# Designing a Nanobody Against an Archaeal ArsR Family Regulator

The target is an ArsR family transcriptional regulator from a Nitrososphaeria archaeon; proteins of this family typically bind DNA. The binder is a nanobody, a single antibody domain that reaches its target mainly through three loops, CDR1 to CDR3. Nothing here has been tested at the bench: every structure and every outcome below is computed by a prediction model, not measured.

Target sequence: MKSLMSLSRGRRKILETLAKFGEANISKIIRHTSLNYKVVNVYLKEMESLGLVKERKFGRVRMFRLYDSETLMRMLYNST

Starting binder sequence: EVQLVESGGGLVQAGGSLRLSCVASGIISSNNILAWYRQPPGNERDWVATIWIAFIKYADSVKGRFTVSRDNAKNTLYLQMNSLEPEDTATYYCWDLDLEIWGQGTLVTVSS

Modelled complex:
Amino acid sequence: MKSLMSLSRGRRKILETLAKFGEANISKIIRHTSLNYKVVNVYLKEMESLGLVKERKFGRVRMFRLYDSETLMRMLYNST
Amino acid sequence: EVQLVESGGGLVQAGGSLRLSCVASGIISSNNILAWYRQPPGNERDWVATIWIAFIKYADSVKGRFTVSRDNAKNTLYLQMNSLEPEDTATYYCWDLDLEIWGQGTLVTVSS
């Protein structure tokens, strides 16, 4: 039960992290969510396919941000 | 345990409309991220639309023709499909990202 709740909350923690910092690499997301790399990577791909998150590459660095940060930030903060 | 059940699929001629429903068997938080996917015959499951409170996003192929909506009081997700094309033929699935559950699907067939 707690692990299933944590998985759901883990995705929301990633979105909240991206809202807070604007753009973040995976290492920063791991630090602020306490999720491991494999979980973060799976969730980012999932949320990118759902249109919530966008990946940009600068050389070897993978950067992530909210797809529509204004709208998504309103959803994150109004739902808390 | 919560289950999602899609309905409203059927046979329709090109240019027609259908409204799909996805009813949850239990309470789903209004903050849950919900989506529609579709699987054309012999192909992979494709994303159609996402809804999260006021955030709504559509795949380019359905933008302007499909409208997703949600009735939280009825635990129901809707997909209004207008100007249907044969390429819209697929089994349509609803997905709850937070609960990680799929519905069983409802078949939509669009004839030319």
């Amino acid at each position: 039960m707690k692990s299933l709740m944590s998985l759901s909350r883990g995705r929301r923690k990633i979105l909240e992290t991206l809202a807070k910092f604007g753009e973040a690499n995976i290492s920063k997301i791991i630090r602020h969510t306490s999720l491991n790399y494999k979980v973060v990577n799976v969730y980012l791909k999932e949320m990118e396919s759902l249109g919530l998150v966008k990946e940009r590459k600068f050389g070897r660095v993978r950067m992530f941000r909210l797809y529509d940060s204004e709208t998504l930030m309103r959803m994150l903060y109004n739902s808390t | 345990e919560v289950q999602l059940v899609e309905s409203g699929g059927g046979l329709v001629q090109a240019g027609g409309s259908l409204r799909l429903s996805c009813v949850a068997s239990g309470i789903i938080s209004s903050n849950n991220i919900l989506a529609w996917y579709r699987q054309p015959p012999g192909n992979e499951r494709d994303w159609v639309a996402t809804i999260w409170i006021a955030f709504i996003k559509y795949a380019d192929s359905v933008k302007g023709r499909f409208t997703v909506s949600r009735d939280n009081a009825k635990n129901t997700l809707y997909l209004q499909m207008n100007s249907l094309e044969p390429e819209d033929t697929a089994t349509y699935y609803c997905w709850d990202l937070d609960l990680e559950i799929w519905g069983q699907g409802t078949l939509v067939t669009v004839s030319s």

Residues are numbered sequentially along each chain shown, not by an antibody scheme.

The site poses a mixed chemical problem. Part of it is greasy, built from target Leu15, Leu50, Leu52, Leu72, Met75 and Leu76. Beside this lie the positive charges of target Arg11 and Arg12, and loops offering polar groups and exposed backbone. In the starting model, binder Trp52 and Phe55 in CDR2 cover much of the greasy surface, while Asp98 and Glu100 in CDR3 pair with Arg12 and Arg11. A good binder has to serve both kinds of surface at once.

## Trial 1: Thr50 to Leu, Ala54 to Pro, Phe55 to Met

All three substitutions fall in CDR2. The side chain of binder Thr50 hydrogen-bonds to the backbone of target Leu50, Ala54 rests against Met75, and Phe55 covers Leu52, Thr71 and Leu72.

It seems that the Leu50, Pro54, Met55 variant is predicted to bind the target less strongly than the working design, which stays as it was. The model does not settle on a trustworthy placement, so new contacts cannot be read. One likely factor is that leucine cannot make the hydrogen bond that threonine's side chain makes, though the three changes are not separated.

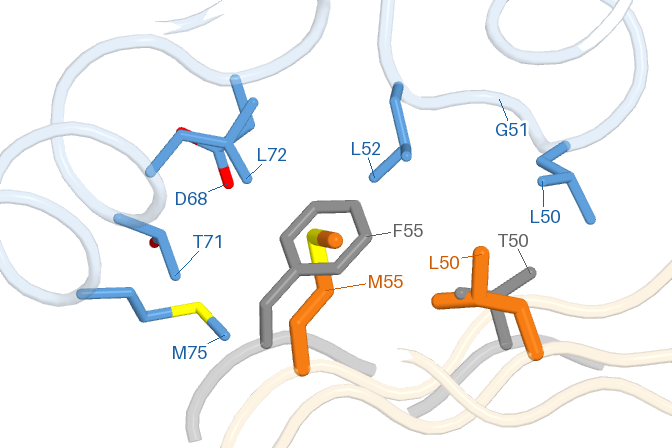
Thr50 to Leu and Phe55 to Met, with the old side chains in gray, the new ones in orange and target residues including Leu50, Leu52, Leu72 and Met75 in blue. Dashes in these pictures mark polar contacts in a single prediction; the discussion ignores those that don't recur across predictions.

## Trial 2: Ile28 to Asn, Leu97 to Val

Ile28, in CDR1, has no steady contact with the target. Leu97, in CDR3, lies against target Arg11, Glu46 and Leu50.

The predicted binding outcome for Asn28 with Val97, with the working design as the point of comparison, is a gain, and both substitutions are carried forward. Asn28 still finds no steady partner. Val97 keeps Arg11 and Leu50 but gives up Glu46, while the unchanged Phe55 gains a contact with target Tyr67. These small shifts do not clearly explain the gain.

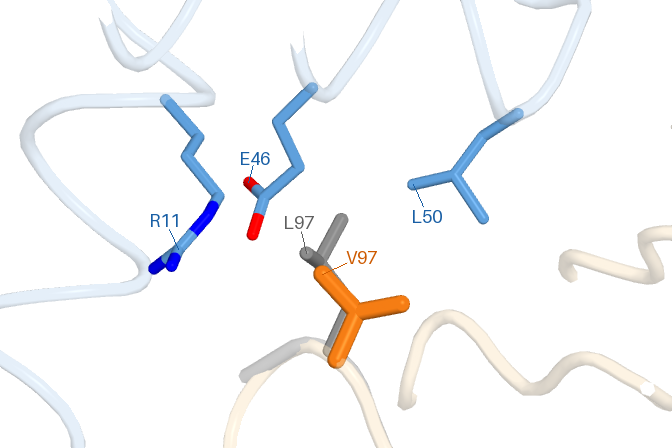
Leu97 to Val, beside target Arg11, Glu46 and Leu50.

## Trial 3: Asn31 to Gln, Phe55 to His

Asn31, in CDR1, hydrogen-bonds through its backbone to target Arg12. Phe55 now covers target Leu52, Tyr67, Leu72 and Met75.

Modelled here is the binder carrying Gln31 and His55, which is predicted to fall far short of the working design in binding the target. Neither substitution is kept. The predicted placement is too uncertain to assign new contacts. Histidine is more polar than phenylalanine, which probably suits this greasy patch poorly, but Gln31 may share the blame.

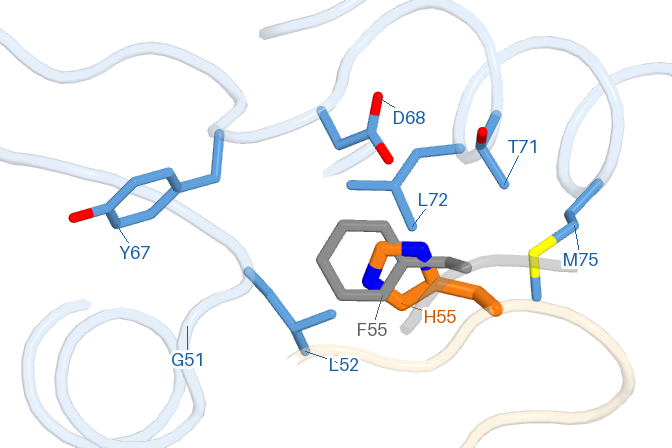
Phe55 to His, near target Leu52, Tyr67, Leu72 and Met75.

## Trial 4: Ile33 to Val, Asp98 to Thr

Ile33, in CDR1, touches target Leu52. Asp98, in CDR3, contacts Ser8 and forms a salt bridge with Arg12.

From what the model says, Val33 with Thr98 likely diminishes binding, so the working design is unchanged. The binder shifts on the surface. Val33 now meets target Leu7, as does Trp52, and Thr98 hydrogen-bonds through its side chain to the backbone of Ser6. The salt bridge to Arg12 is gone, and so is Asn31's backbone hydrogen bond to the same residue. With contacts both won and lost, the cause stays open.

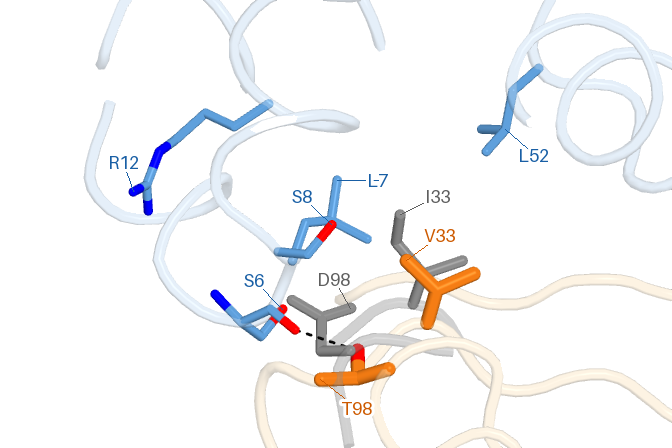
Asp98 to Thr and Ile33 to Val, with target Ser6, Leu7, Ser8, Arg12 and Leu52.

## Trial 5: Phe55 to Tyr, Leu99 to Ala

Phe55 sits over target Leu52, Tyr67, Leu72 and Met75. Leu99, in CDR3, leans on target Leu4.

There is reason to expect that Tyr55 with Ala99 makes binding to the target stronger, and both enter the working design. Tyr55 stays on Leu52, Leu72 and Met75, reaches Thr71, and adds a side-chain hydrogen bond to the backbone of target Gly51. Ala99 keeps only a faint touch on Leu4, while Ile53 gains Ser79. Tyrosine probably helps by adding a polar group without giving up the aromatic ring, though Ala99 came with it.

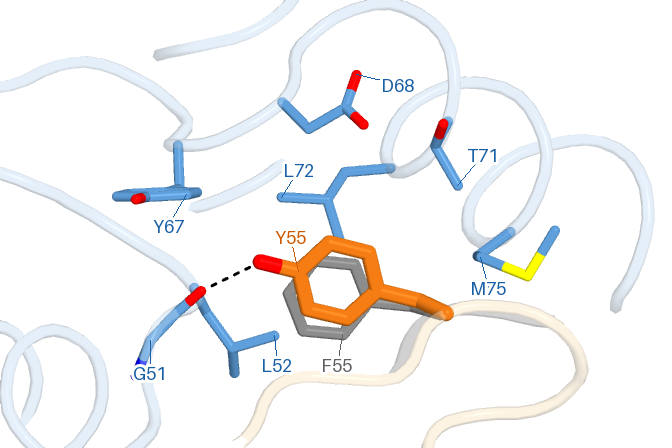
Phe55 to Tyr, near target Gly51, Leu52, Thr71, Leu72 and Met75.

## Trial 6: Asn31 to Thr, Trp95 to Tyr, Val97 to Arg

Asn31 has only slight contact with target Arg12 and Ser79, and Trp95, in CDR3, only grazes Glu46. Val97 is better engaged, against Arg11 and Leu50.

It seems that the Thr31, Tyr95, Arg97 variant is predicted to bind the target far less strongly than the working design, which stands. No reliable arrangement emerges from the model. Arg97 would bring a positive charge toward target Arg11, and that repulsion is a plausible contributor among the three changes.

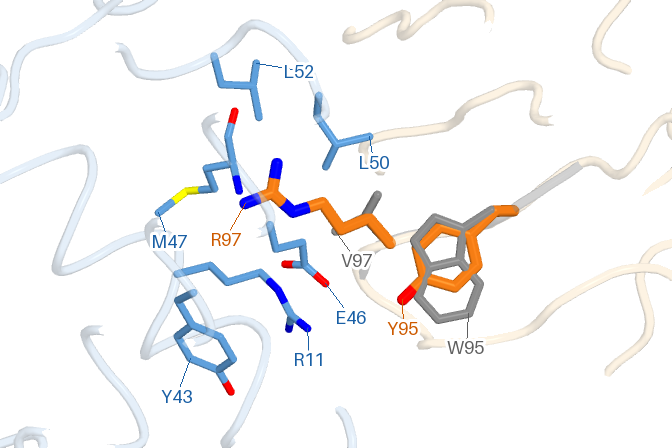
Val97 to Arg and Trp95 to Tyr, laid onto the earlier design's pose, with target Arg11, Glu46 and Leu50.

## Trial 7: Ala54 to Val, Tyr55 to Arg

Ala54 touches target Met75. Tyr55 hydrogen-bonds to the backbone of Gly51 and covers Leu52, Thr71, Leu72 and Met75.

The predicted binding outcome for Val54 with Arg55, with the working design as the point of comparison, is a large loss, and neither is kept. The new interface cannot be read with confidence. Arginine replaces an aromatic ring with a charged chain, a likely mismatch for the greasy surface here, although Val54 is not tested apart from it.

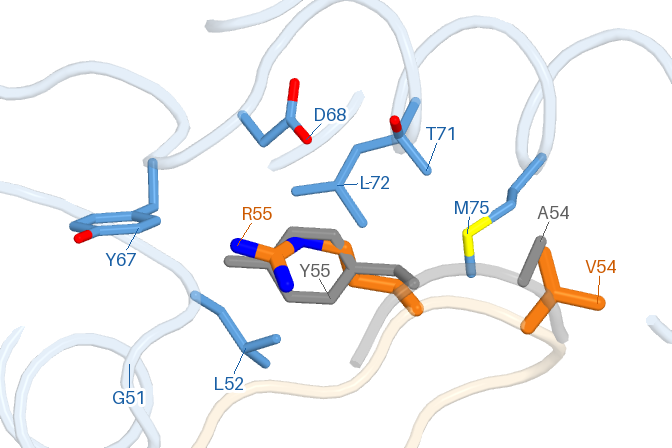
Tyr55 to Arg and Ala54 to Val, near target Gly51, Leu52, Leu72 and Met75.

## Trial 8: Ala54 to Leu, Lys57 to Met

Ala54 again touches target Met75. Lys57, at the end of CDR2, contacts Tyr67 and hydrogen-bonds to it.

Modelled here is the binder carrying Leu54 and Met57, which is predicted to do far worse than the working design at binding the target. Both are dropped. Leu54 still meets Met75 and Met57 still meets Tyr67, but methionine cannot supply lysine's hydrogen bond. Elsewhere Ile53 leaves Ser79, and Glu100 loses some of its contact with Arg11. These changes look modest beside so large a predicted loss.

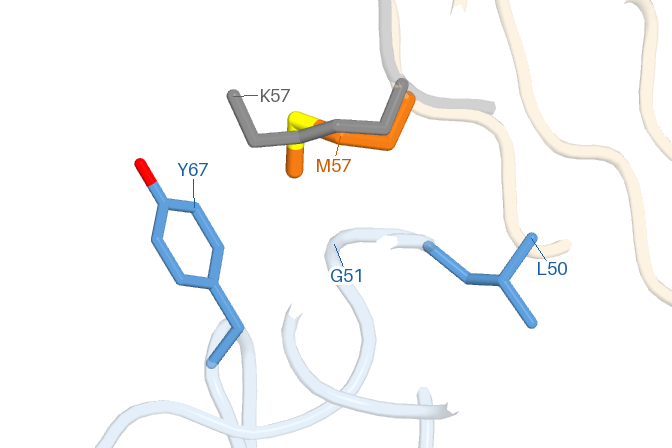
Lys57 to Met, with target Leu50, Gly51 and Tyr67.

## Trial 9: Thr50 to Phe, Asp98 to Asn, Glu100 to Ala

Thr50 holds the backbone of target Leu50 through its side chain. Asp98 hydrogen-bonds to Ser8, and Glu100 contacts Leu7 and Arg11, with a salt bridge to the latter.

From what the model says, Phe50, Asn98 and Ala100 together likely diminish binding, and the working design is kept. The binder adopts a different pose: Phe50 meets target Met73 and Leu76, Asn98 only brushes Met5, and Ala100 has no steady partner. Alanine has no charge to pair with Arg11, a probable part of the loss.

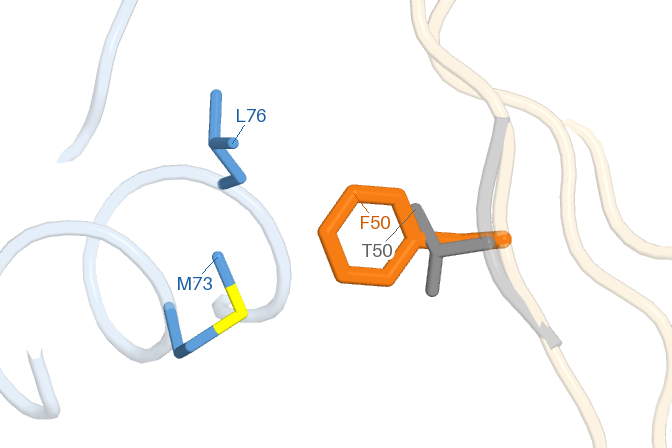
Thr50 to Phe, with the old binder laid onto the new pose, near target Met73 and Leu76.

## Trial 10: Asn28 to Ser, Ala54 to Ser, Asp98 to Asn

Asn28 has no steady contact, Ala54 touches target Met75, and Asp98 contacts and hydrogen-bonds to Ser8. The substitution at 98 is one already seen in trial 9, now in different company.

There is reason to expect that Ser28, Ser54 and Asn98 together make binding to the target much stronger, and all three are carried forward. Ser28 forms a backbone-to-backbone hydrogen bond with target Ser3, and Ser54 stays on Met75. Asn98 hydrogen-bonds through its side chain to the backbone of Met5 and also meets Ser6 and Leu7. Ile27 gains Met5, Ile33 gains Leu7, and Tyr37 hydrogen-bonds to Ser49. The broader hold on the target's N-terminal loop plausibly matters, but no single substitution can claim the gain.

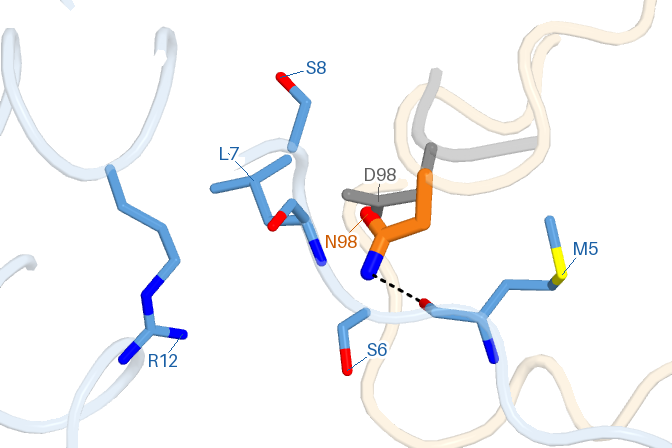
Asp98 to Asn, with target Met5, Ser6, Leu7, Ser8 and Arg12.

## Trial 11: Tyr55 to Phe, Val97 to Thr

Tyr55 combines its hydrogen bond to the Gly51 backbone with contacts to Leu52, Thr71, Leu72 and Met75. Val97 lies on target Arg11 and Leu50.

It seems that the Phe55, Thr97 variant is predicted to bind the target far less strongly than the working design, which remains in place. Phe55 keeps the greasy contacts and adds Tyr67 but loses the hydrogen bond. Thr97 keeps Arg11 and loses Leu50. Ile27 and Asn98 also lose contact with Met5, and Asn98 with Leu7. Phenylalanine's missing hydroxyl is a likely contributor, with Thr97 as a possible second.

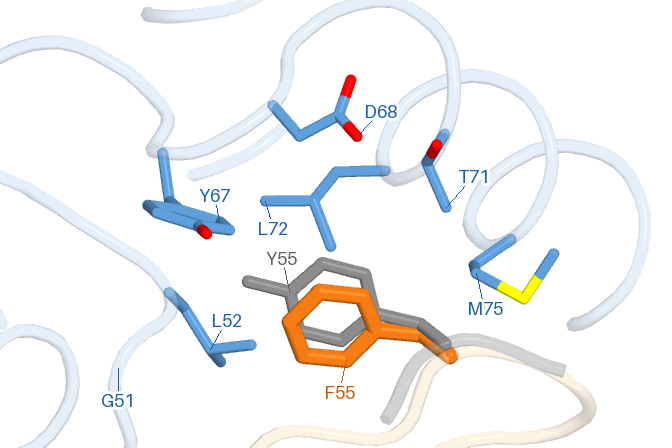
Tyr55 to Phe, near target Gly51, Leu52, Tyr67, Leu72 and Met75.

## Trial 12: Gly26 to Lys, Ser54 to Gly

Gly26, in CDR1, shares a backbone-to-backbone hydrogen bond with target Ser3. Ser54 rests on Met75.

The predicted binding outcome for Lys26 with Gly54, with the working design as the point of comparison, is a large loss, so both are discarded. Neither new residue has a steady contact, and the pose shifts. Asn98 trades its bond to the Met5 backbone for one to Ser6, Ile27 leaves Met5, and Trp52 leaves Leu76, while Asn31 gains Ser3. Glycine has no side chain to offer Met75, which may be part of the reason.

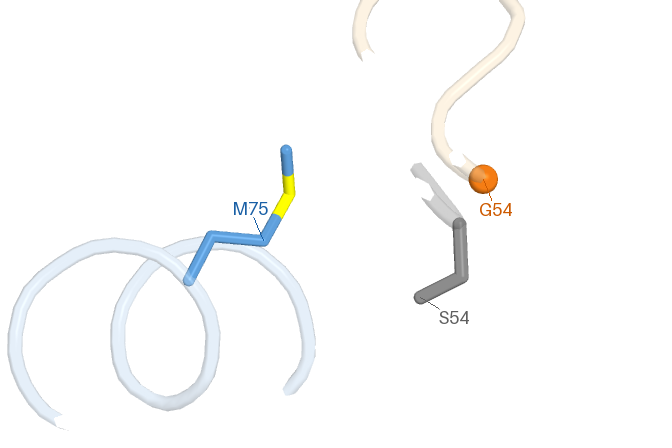
Ser54 to Gly, near target Met75.

## Trial 13: Ser28 to Asp, Thr50 to Ser

Ser28 bonds backbone to backbone with target Ser3, and Thr50's side chain bonds to the backbone of Leu50.

Modelled here is the binder carrying Asp28 and Ser50, which is predicted to underperform the working design in binding the target. It is set aside. Both hydrogen bonds survive, and Asp28 even gains target Leu4, so the contacts do not explain the loss.

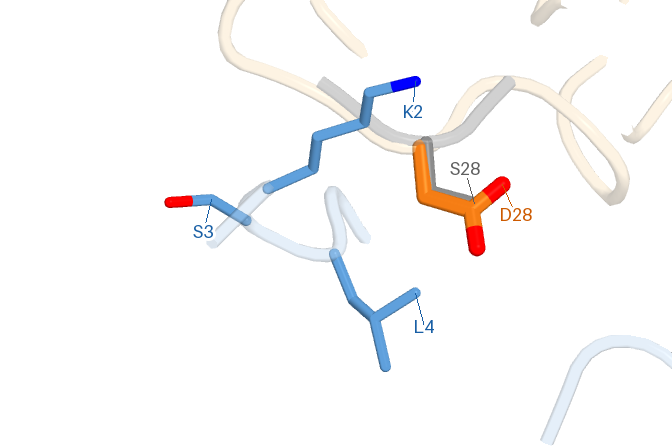
Ser28 to Asp, with target Lys2, Ser3 and Leu4.

## Trial 14: Trp52 to Met, Asn98 to Met

Trp52, in CDR2, covers target Leu15, Leu72, Met75 and Leu76. Asn98 bonds to the Met5 backbone and touches Met5, Ser6 and Leu7.

From what the model says, Met52 with Met98 likely diminishes binding by a wide margin, and the working design holds. The prediction gives no dependable view of the new contacts. Methionine is smaller than tryptophan and lacks asparagine's hydrogen-bonding group, so either substitution could plausibly hurt.

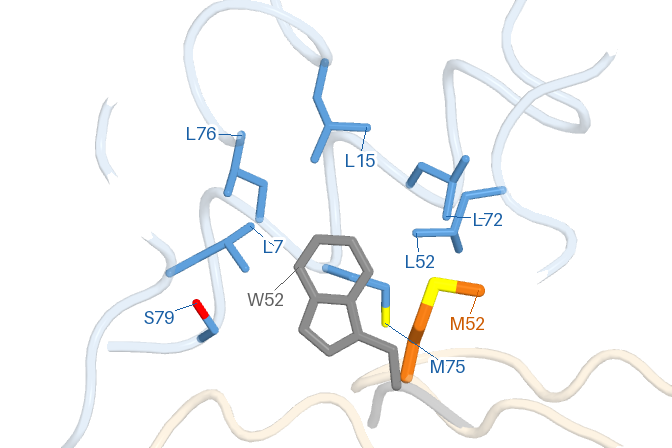
Trp52 to Met, laid onto the earlier design's pose, with target Leu15, Leu72, Met75 and Leu76.

## Trial 15: Ile27 to His, Ser28 to Gly, Tyr55 to Gly

Ile27 touches target Met5, Ser28 bonds to the Ser3 backbone, and Tyr55 holds Gly51, Leu52, Thr71, Leu72 and Met75.

There is reason to expect that His27, Gly28 and Gly55 together make binding to the target much weaker, and none is kept. The pose is different, and none of the three new residues has a steady contact. Removing the whole tyrosine side chain probably costs a good deal, though the other two changes may add to it.

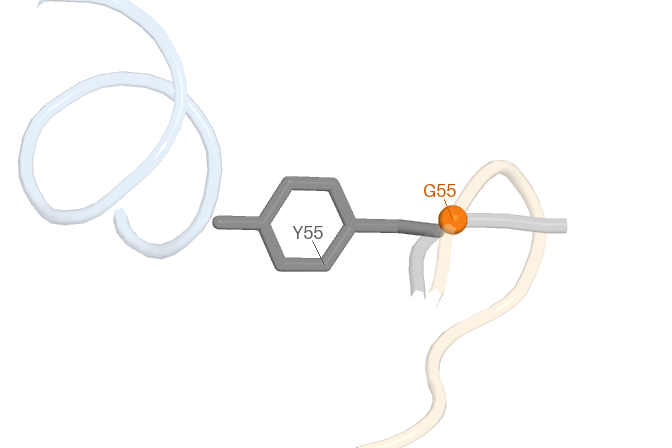
Tyr55 to Gly, with the old binder laid onto the new pose and no target residue close enough to be drawn.

## Trial 16: Asn98 to Asp, Glu100 to Asp

Asn98 engages target Met5, Ser6 and Leu7, including the bond to the Met5 backbone. Glu100 contacts Arg11 and forms a salt bridge with it.

It seems that the Asp98, Asp100 variant is predicted to bind the target less strongly than the working design, which is unchanged. Asp98 regains Ser8 and the salt bridge with Arg12, and Asp100 keeps its salt bridge with Arg11 but loses other contact there. Asn31 and Trp52 gain Arg12, and Trp52 also gains Leu52. In exchange, Ile27 leaves Met5, Ile33 leaves Leu7, and Tyr37 loses its bond to Ser49. The extra salt bridge apparently does not repay the lost hold on the loop.

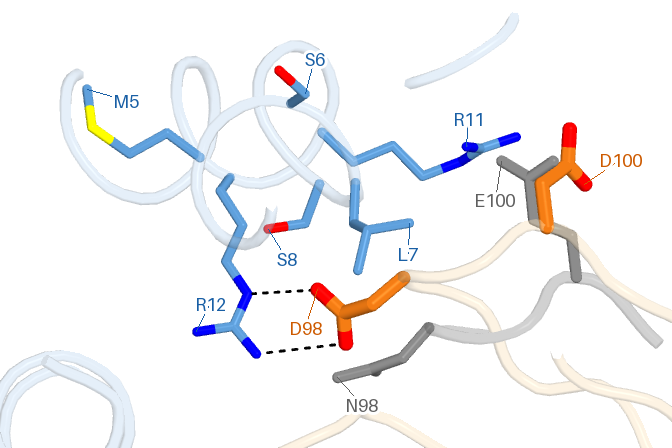
Asn98 to Asp and Glu100 to Asp, with target Met5, Leu7, Ser8, Arg11 and Arg12.

## The best design

The overall best is the design reached in trial 10, predicted to bind far more strongly than the start. It differs from the start by Ser28, Ser54, Tyr55, Val97, Asn98 and Ala99.

Final binder sequence: EVQLVESGGGLVQAGGSLRLSCVASGISSSNNILAWYRQPPGNERDWVATIWISYIKYADSVKGRFTVSRDNAKNTLYLQMNSLEPEDTATYYCWDVNAEIWGQGTLVTVSS

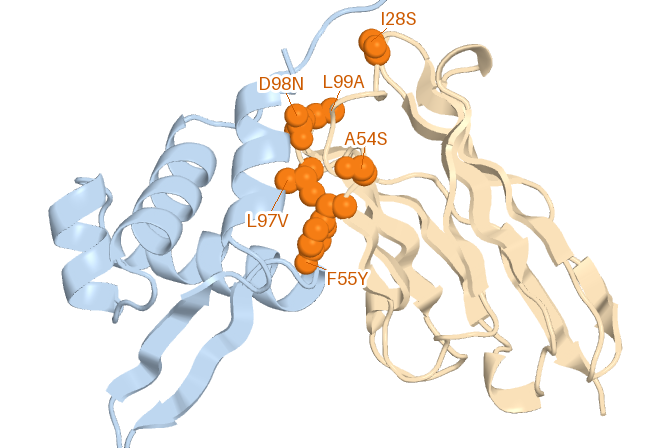
The whole final complex, with the target in pale blue, the binder in pale orange and the side chains that differ from the start as orange spheres.

## What this target wants from a binder

The predictions favor a CDR2 that covers the greasy surface with aromatic side chains. Position 55 is the best-explored case: tyrosine, which joins a ring to a hydrogen bond with the Gly51 backbone, is favored, while variants with methionine, histidine, arginine, glycine or a return to phenylalanine all fare worse. Trp52 seems worth keeping, on the evidence of one paired trial. Position 54 appears to want a small residue: serine appears in the best design, and variants with proline, valine, leucine or glycine lose. Thr50 is also best left alone, since even serine, which keeps its hydrogen bond, comes with a predicted loss.

In CDR3, a compact greasy residue suits position 97, where valine is favored and variants with arginine or threonine lose. Asn98 is favored for its hold on the N-terminal loop, but it depends on its surroundings, having also appeared in a losing combination. Glu100 should stay: both alanine and the shorter aspartate accompany losses. In CDR1, Gly26 and Ser28 offer backbone bonds to Ser3, and Ile27 adds a greasy contact with Met5.

What to avoid, then, is positive charge near Arg11 or on the greasy patch, loss of the aromatic cover, and trading the loop contacts for one more salt bridge. Every trial changed more than one residue, so these lessons describe combinations, and single substitutions would be the way to test them.